The target is a polymerase nucleotidyl transferase domain-containing protein from Coriobacteriales, possibly just one domain of it: MLQISTIRDAASRTAQKHGLAKVTLFGSHAQGDADDTSDVDLVIETSAPLGFARGAIYNELEQELGCPVDLIFGASNLYPFVRETYDREGVTLYEA

The starting binder is an antibody Fv: VH: QITLKESGPTLVKPTQTLTLTCTFSGFSLKTPLILISWIRQPPGKALEWLASIYKDDKKFYNPSLKSRLTVTKDTSKNQVVLTMTNMDPVDTATYYCARRKNRRFDYWGQGTLVTVSS VL: DIQMTQSPSSLSTSVGDRVTITCRASQDIGLNLAWYQQKPGKAPKLLIYDADLLGSGVASRFSGSGSGTDFTFTISSLQPEDVATYFCQQSYEVPATFGQGTKLEIK

The two are predicted to dock like this:
Amino acid sequence: MLQISTIRDAASRTAQKHGLAKVTLFGSHAQGDADDTSDVDLVIETSAPLGFARGAIYNELEQELGCPVDLIFGASNLYPFVRETYDREGVTLYEA
Amino acid sequence: QITLKESGPTLVKPTQTLTLTCTFSGFSLKTPLILISWIRQPPGKALEWLASIYKDDKKFYNPSLKSRLTVTKDTSKNQVVLTMTNMDPVDTATYYCARRKNRRFDYWGQGTLVTVSS
Amino acid sequence: DIQMTQSPSSLSTSVGDRVTITCRASQDIGLNLAWYQQKPGKAPKLLIYDADLLGSGVASRFSGSGSGTDFTFTISSLQPEDVATYFCQQSYEVPATFGQGTKLEIK
Repeated sequence: MLQISTIRDAASRTAQKHGLAKVTLFGSHAQGDADDTSDVDLVIETSAPLGFARGAIYNELEQELGCPVDLIFGASNLYPFVRETYDREGVTLYEA
Repeated sequence: QITLKESGPTLVKPTQTLTLTCTFSGFSLKTPLILISWIRQPPGKALEWLASIYKDDKKFYNPSLKSRLTVTKDTSKNQVVLTMTNMDPVDTATYYCARRKNRRFDYWGQGTLVTVSS
Repeated sequence: DIQMTQSPSSLSTSVGDRVTITCRASQDIGLNLAWYQQKPGKAPKLLIYDADLLGSGVASRFSGSGSGTDFTFTISSLQPEDVATYFCQQSYEVPATFGQGTKLEIK
């Protein structure tokens, strides 16, 4: 079972490497309901368009965490009703 | 392992109400980002989204069909139920239950063909 | 409603060929586009989401690109098991809408 501290460490390293503005944990890991099959759901904010770096961020995080990772680039890409839950339940892992 | 399965009648008469049940496993509706959705596909035609249900009983319906649709859930049984009133032959389609994660449908049931005829 | 128009409606090509399918949205949807594969008599399977991200367990020969209104789906080297109909789907706004599909056959 992945610990939030392990996820935070990986997210922070990747965020610093790629110049990300903020990384927020969301989903079952943020709620404490995760099991060994749960995705790690991350919402990523950037100050500039990432271009081709999105695939690299995905691959690096998945390799480092050893489990499936799901990335959402920008909280604005959450459906409005999901955004309400995100605002209440998201756990900030990194902020520049 | 994530699975979804549709169950209900395969033949209904015009004007009758269709009730379909989706039984799912391998995930919970308590998790944010996750919805259970109903999508249909008339023979040889495009998929059409019907309804989705989210945790906290938040529900979403296709505006063109909203007056005919009701979606409900029983999270203790891992079931979602679709009710569609006043069925017509044009509603003949394969009806799918699908898991929606935010903006995509990542797991689908096998579907059930519902024929509406006299 | 946002209309999704695919091109071509069908194509027939050889094993090993590169396959390209396009999808056009009736308005700017950003990156909010997914691609699905549907084999005859089967449910759709998610291949690509957010325009270019590979779904879990999906073969690397599948890829997507594009943004805004114009999107492309590519199979780098067609395999026999890729015979299917392929659909795009937007999820920028409600209702989610799907393209009419592109039927892919092997010569």

The site on the target includes an acidic cluster (D39, D41, D70), an aromatic patch (Y79, F81), a loop around F26 and G27, and a helix carrying R54 and Y58. Numbering is sequential along each chain, without an antibody scheme. Nothing here is assayed: all structures and effects on binding are computed predictions. Each round modifies the incumbent, meaning the best design so far.

## Round 1: light-chain L53Y

In this binder, light-chain L53Y is predicted to leave binding about the same. The CDR-L2 leucine grazes target F73, while tyrosine rests against target Y58. The new contact brings no clear benefit, so leucine stays.

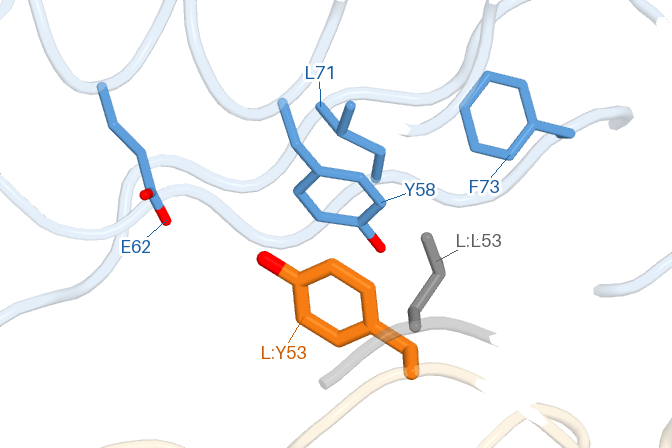
Light-chain L53Y near target Y58, E62, L71 and F73, with the old side chain gray, the new one orange and target residues blue. In every panel, a dashed line is a polar contact in that particular model; only those that persist from model to model count as bonds in the text.

## Round 2: heavy-chain R100T and R103L

In the heavy-chain R100T/R103L variant, predicted recognition is poorer than in the incumbent. Both CDR-H3 arginines lie against target Y79. Heavy-chain R100 also hydrogen-bonds to it, and R103 to the backbone of target N77 and L78. The variant has no reliable pose, and neither replacement can be blamed alone. Both are dropped.

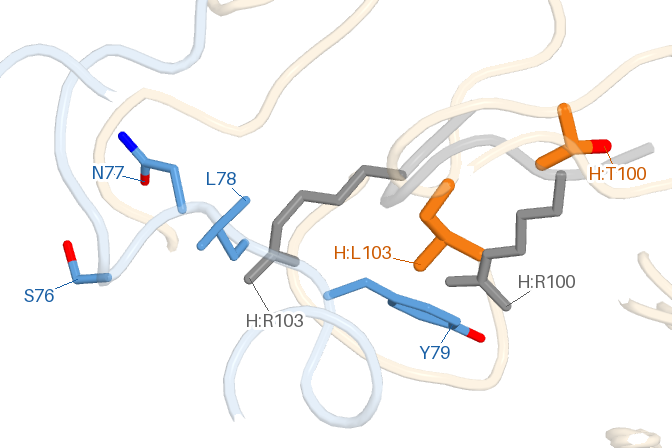
Heavy-chain R100T and R103L with target S76, N77, L78 and Y79.

## Round 3: heavy-chain L35Y

One would expect heavy-chain L35Y to bind more weakly than the incumbent. This CDR-H1 leucine sits against target F81. Tyrosine may be too bulky here, though its placement is uncertain. Leucine remains.

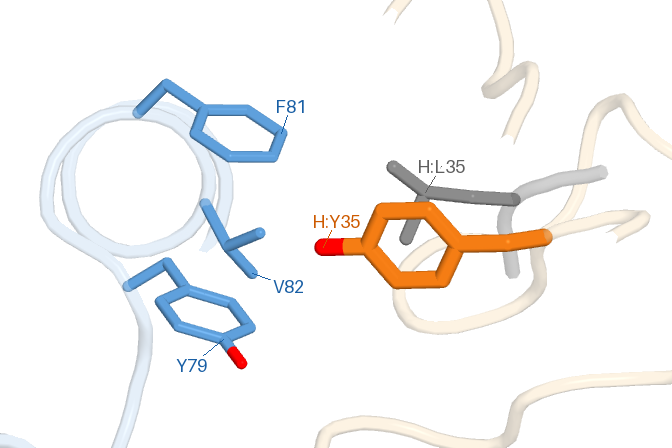
Heavy-chain L35Y with target Y79, F81 and V82.

## Round 4: light-chain E93Y

For light-chain E93Y, computed binding is steady. The CDR-L3 glutamate only brushes target Y79, and tyrosine finds no lasting contact, suggesting a peripheral position. The incumbent stands.

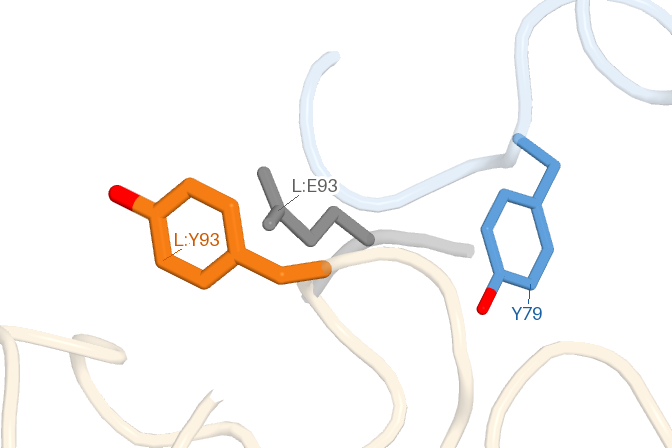
Light-chain E93Y with target Y79.

## Round 5: heavy-chain R104G

Flagging heavy-chain R104G: predicted to bind far more loosely than the incumbent. The CDR-H3 arginine forms a salt bridge with target D70. Glycine removes that charge and may make the loop floppier, although no dependable structure confirms this. Arginine stays.

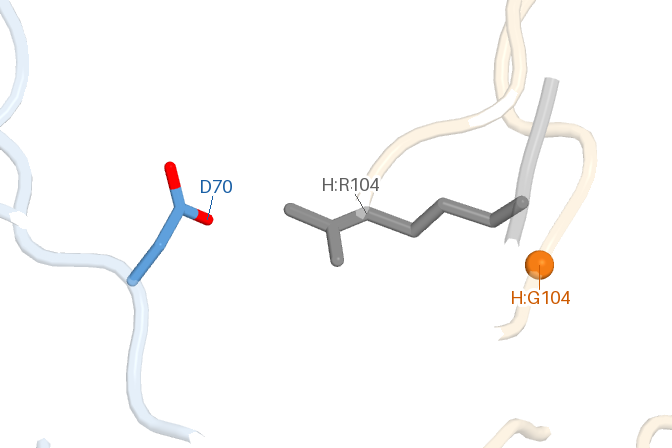
Heavy-chain R104G with target D70.

## Round 6: heavy-chain R100Y

In this binder, heavy-chain R100Y sharply reduces predicted binding. Arginine both hydrogen-bonds to target Y79 and lies against it. Tyrosine could in principle do either, but the variant cannot be placed confidently, leaving the loss unexplained. It is dropped.

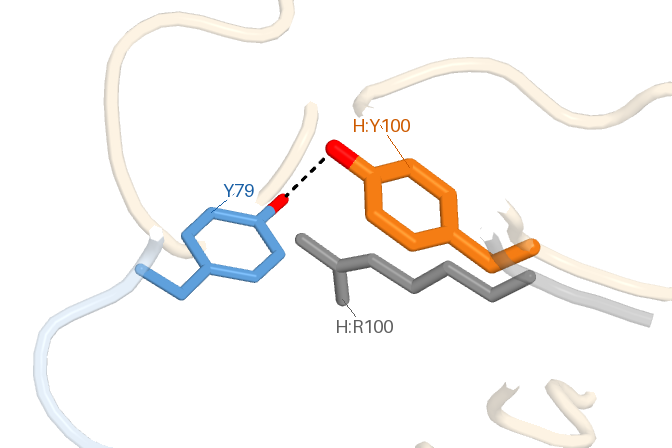
Heavy-chain R100Y with target Y79.

## Round 7: heavy-chain R103E

In the heavy-chain R103E variant, modelled recognition is far poorer than in the incumbent. Arginine can donate hydrogen bonds to the backbone of target N77 and L78. A glutamate side chain cannot, and it brings negative charge toward an acidic site. Either could matter, but the pose is unresolved. Arginine is retained.

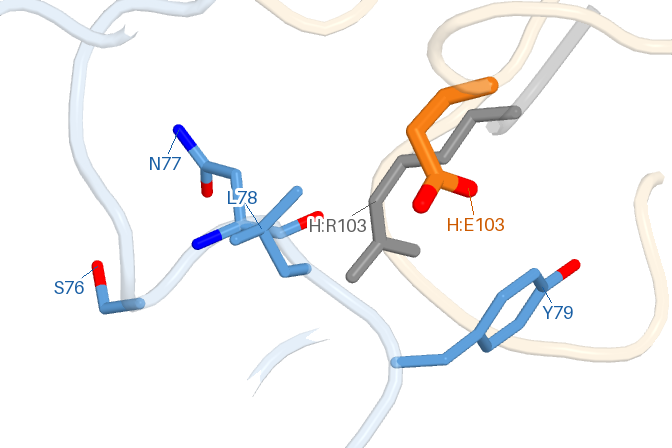
Heavy-chain R103E with target S76, N77, L78 and Y79.

## Round 8: heavy-chain N102T and R104H

One would expect heavy-chain N102T with R104H to bind much more weakly than the incumbent. The asparagine touches target L78 and hydrogen-bonds to the target backbone at N77 and Y79, while the arginine pairs with target D70. Histidine, shorter and mostly neutral, probably replaces that salt bridge poorly. With two changes and no trustworthy pose, the cause stays open. Neither is kept.

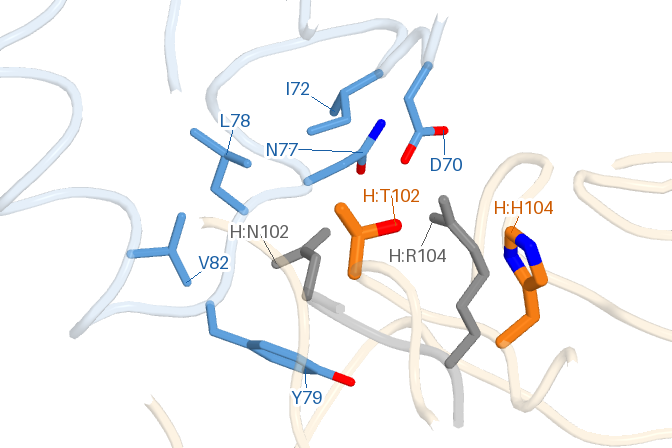
Heavy-chain N102T and R104H with target D70, N77, L78 and Y79.

## Round 9: heavy-chain T31H

For heavy-chain T31H, predicted binding is higher. The CDR-H1 threonine rests on target S28, whereas histidine hydrogen-bonds to target D41. Reaching the acidic cluster apparently outweighs losses elsewhere: heavy-chain L33 leaves target V82, heavy-chain Y54 loses its hydrogen bond to target T85, and heavy-chain K55 its salt bridge to target E89. This becomes the incumbent.

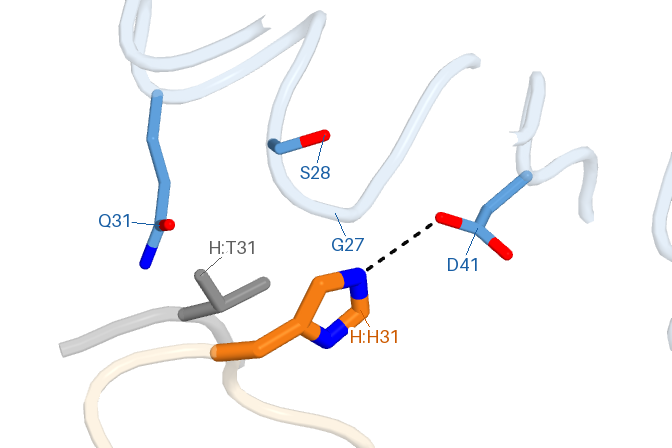
Heavy-chain T31H with target G27, S28, Q31 and D41.

## Round 10: light-chain S91G

Flagging light-chain S91G: probably indistinguishable from the incumbent in predicted binding. This CDR-L3 position hydrogen-bonds to target Y79 through its own backbone, and glycine preserves that bond, which may explain the tie. The incumbent keeps serine.

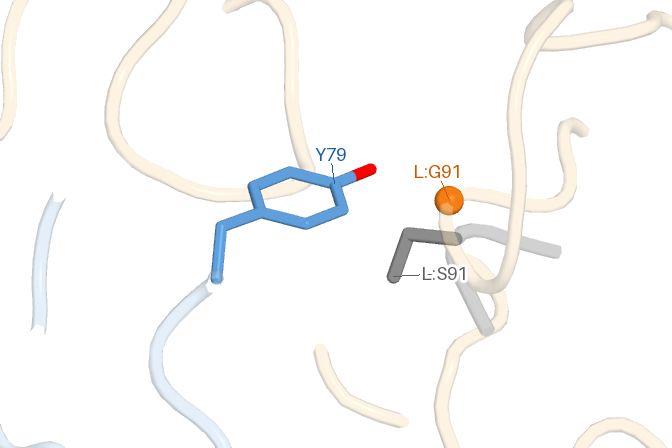
Light-chain S91G with target Y79.

## Round 11: heavy-chain H31Y

In this binder, heavy-chain H31Y reduces computed binding. Tyrosine gives up the bond to target D41, instead touching target S28 and D33 and hydrogen-bonding to the D33 backbone. Heavy-chain K30 gains a salt bridge to target D33 and heavy-chain L33 regains target V82, while heavy-chain K58 leaves target F81. The new contacts seem not to repay the lost ones, so histidine stays.

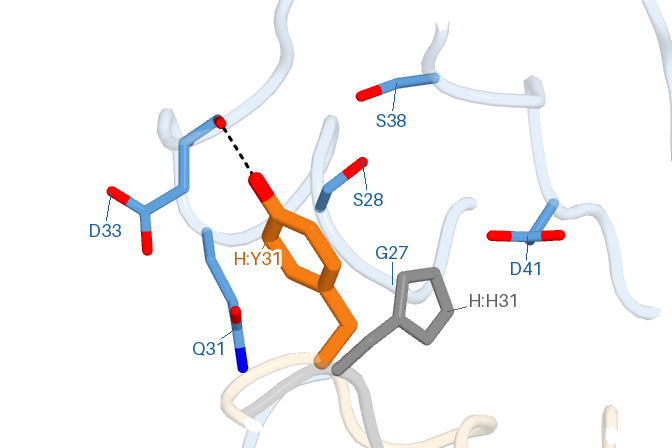
Heavy-chain H31Y with target S28, D33 and D41.

## Round 12: heavy-chain R100W

In the heavy-chain R100W variant, predicted recognition is improved over the incumbent. Tryptophan keeps the packing against target Y79 without the hydrogen bond. Heavy-chain N102 gains a hydrogen bond to target D70 and loses one to the target N77 backbone, and heavy-chain K55 engages target T85. Packing is lost between heavy-chain K101 and target D70, and between light-chain L53 and target R54.

Since tyrosine fares badly here in an earlier background, aromaticity alone is an unlikely explanation. The indole's particular shape, or the shifts around it, may be what helps. Tryptophan is carried forward.

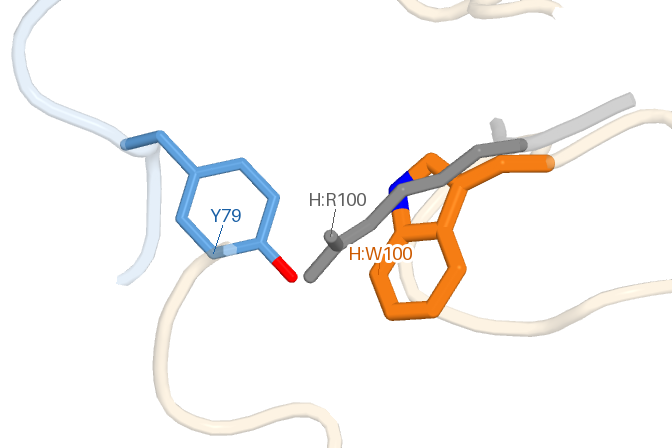
Heavy-chain R100W with target Y79.

## Round 13: heavy-chain Y54D

One would expect heavy-chain Y54D to bind far more weakly than the incumbent. The CDR-H2 tyrosine leans on target F81. No convincing pose emerges for aspartate, but a short, charged side chain is plausibly a poor partner for a phenyl ring. Tyrosine remains.

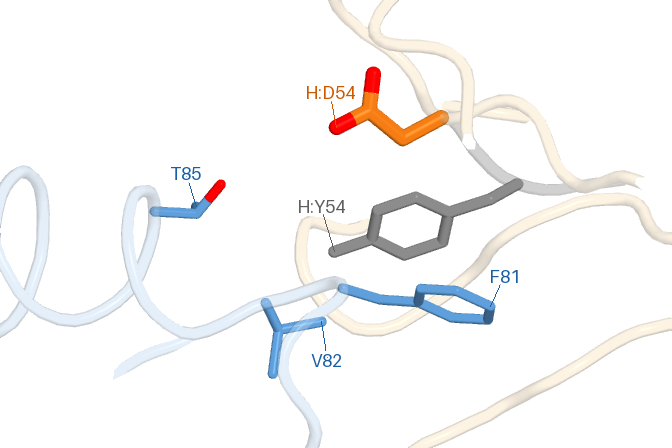
Heavy-chain Y54D with target F81, V82 and T85.

## Round 14: light-chain N32H and S91G

For light-chain N32H with S91G, modelled binding is higher. In CDR-L1, histidine skims target N77 just as asparagine does, and the glycine keeps the backbone bond to target Y79. Heavy-chain H31 gains packing against target G27. Meanwhile, heavy-chain R103 loses packing against target N77 and a hydrogen bond to target Y79, and light-chain D50 loses its backbone bond to target R54.

These contacts do not readily explain the gain. S91G alone is neutral in an earlier background, hinting at histidine or the combination, but N32H is never tested alone. Both join the incumbent.

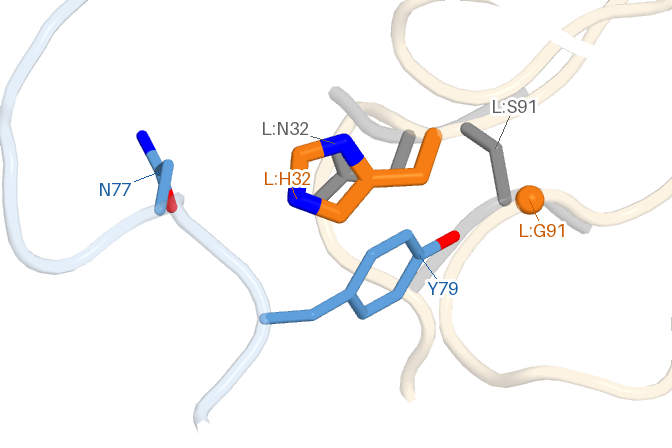
Light-chain N32H and S91G with target N77 and Y79.

## Round 15: heavy-chain N102L

Flagging heavy-chain N102L: expected to bind more loosely than the incumbent. The asparagine now hydrogen-bonds to target D70 and the backbone of target L71. Leucine touches target D70 and I72 but makes neither bond, probably leaving those polar groups less well satisfied. Light-chain Y49 gains a hydrogen bond to target Y58, while heavy-chain L33 loses target I72. Asparagine stays.

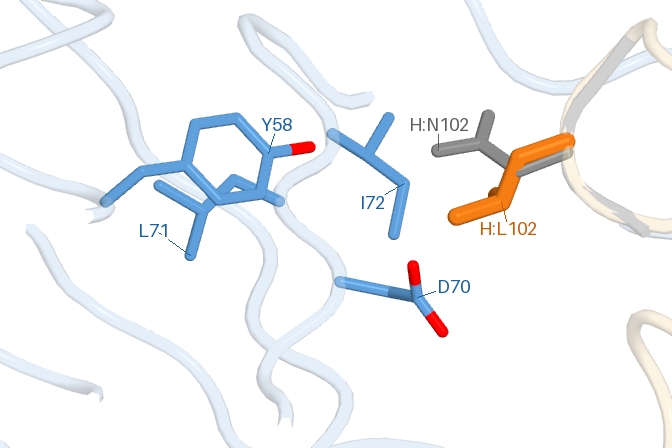
Heavy-chain N102L with target Y58, D70, L71 and I72.

## Round 16: heavy-chain Y54M

In this binder, heavy-chain Y54M lowers predicted binding. Methionine still reaches target F81, but heavy-chain L35 loses that contact as heavy-chain L33 picks up target V82. The penalty is milder than with aspartate, suggesting that nonpolar contact helps and a ring supplies it best. Tyrosine is kept.

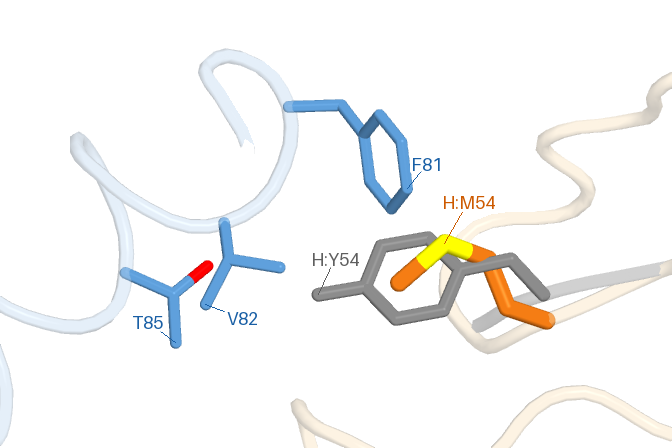
Heavy-chain Y54M with target F81, V82 and T85.

## The final design

The best design is the round 14 variant, which carries heavy-chain T31H and R100W plus light-chain N32H and S91G. It is predicted to bind far better than the start.

Its sequence is: VH: QITLKESGPTLVKPTQTLTLTCTFSGFSLKHPLILISWIRQPPGKALEWLASIYKDDKKFYNPSLKSRLTVTKDTSKNQVVLTMTNMDPVDTATYYCARWKNRRFDYWGQGTLVTVSS VL: DIQMTQSPSSLSTSVGDRVTITCRASQDIGLHLAWYQQKPGKAPKLLIYDADLLGSGVASRFSGSGSGTDFTFTISSLQPEDVATYFCQQGYEVPATFGQGTKLEIK

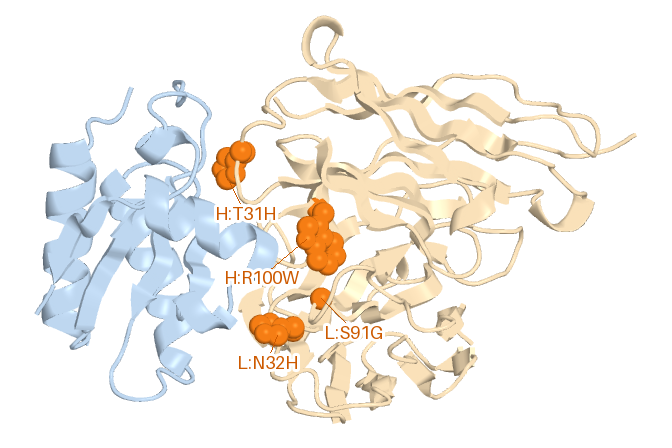
The whole final complex, with the target pale blue, the binder pale orange and side chains that differ from the start as orange spheres.

At the target's acidic cluster, the predictions favor positive charges and hydrogen-bond donors. Heavy-chain R104 and N102 engage target D70, and heavy-chain H31 reaches target D41. Heavy-chain K101, never varied, forms salt bridges across the cluster.

At the aromatic patch, they favor well-fitted packing: heavy-chain W100 against target Y79, and heavy-chain Y54 and L35 against target F81, with heavy-chain R103 bonding to the nearby target backbone. Light-chain H32 and G91 are favored together for unclear reasons, while tyrosine at light-chain 53 or 93 adds nothing evident.

In the heavy chain, the predictions argue against acids at 54 or 103, stripping the side chain from 104, and trading the polar 102 for leucine. Rings are not interchangeable either: tyrosine suits heavy-chain 54 but is disfavored at 31, 35 and 100.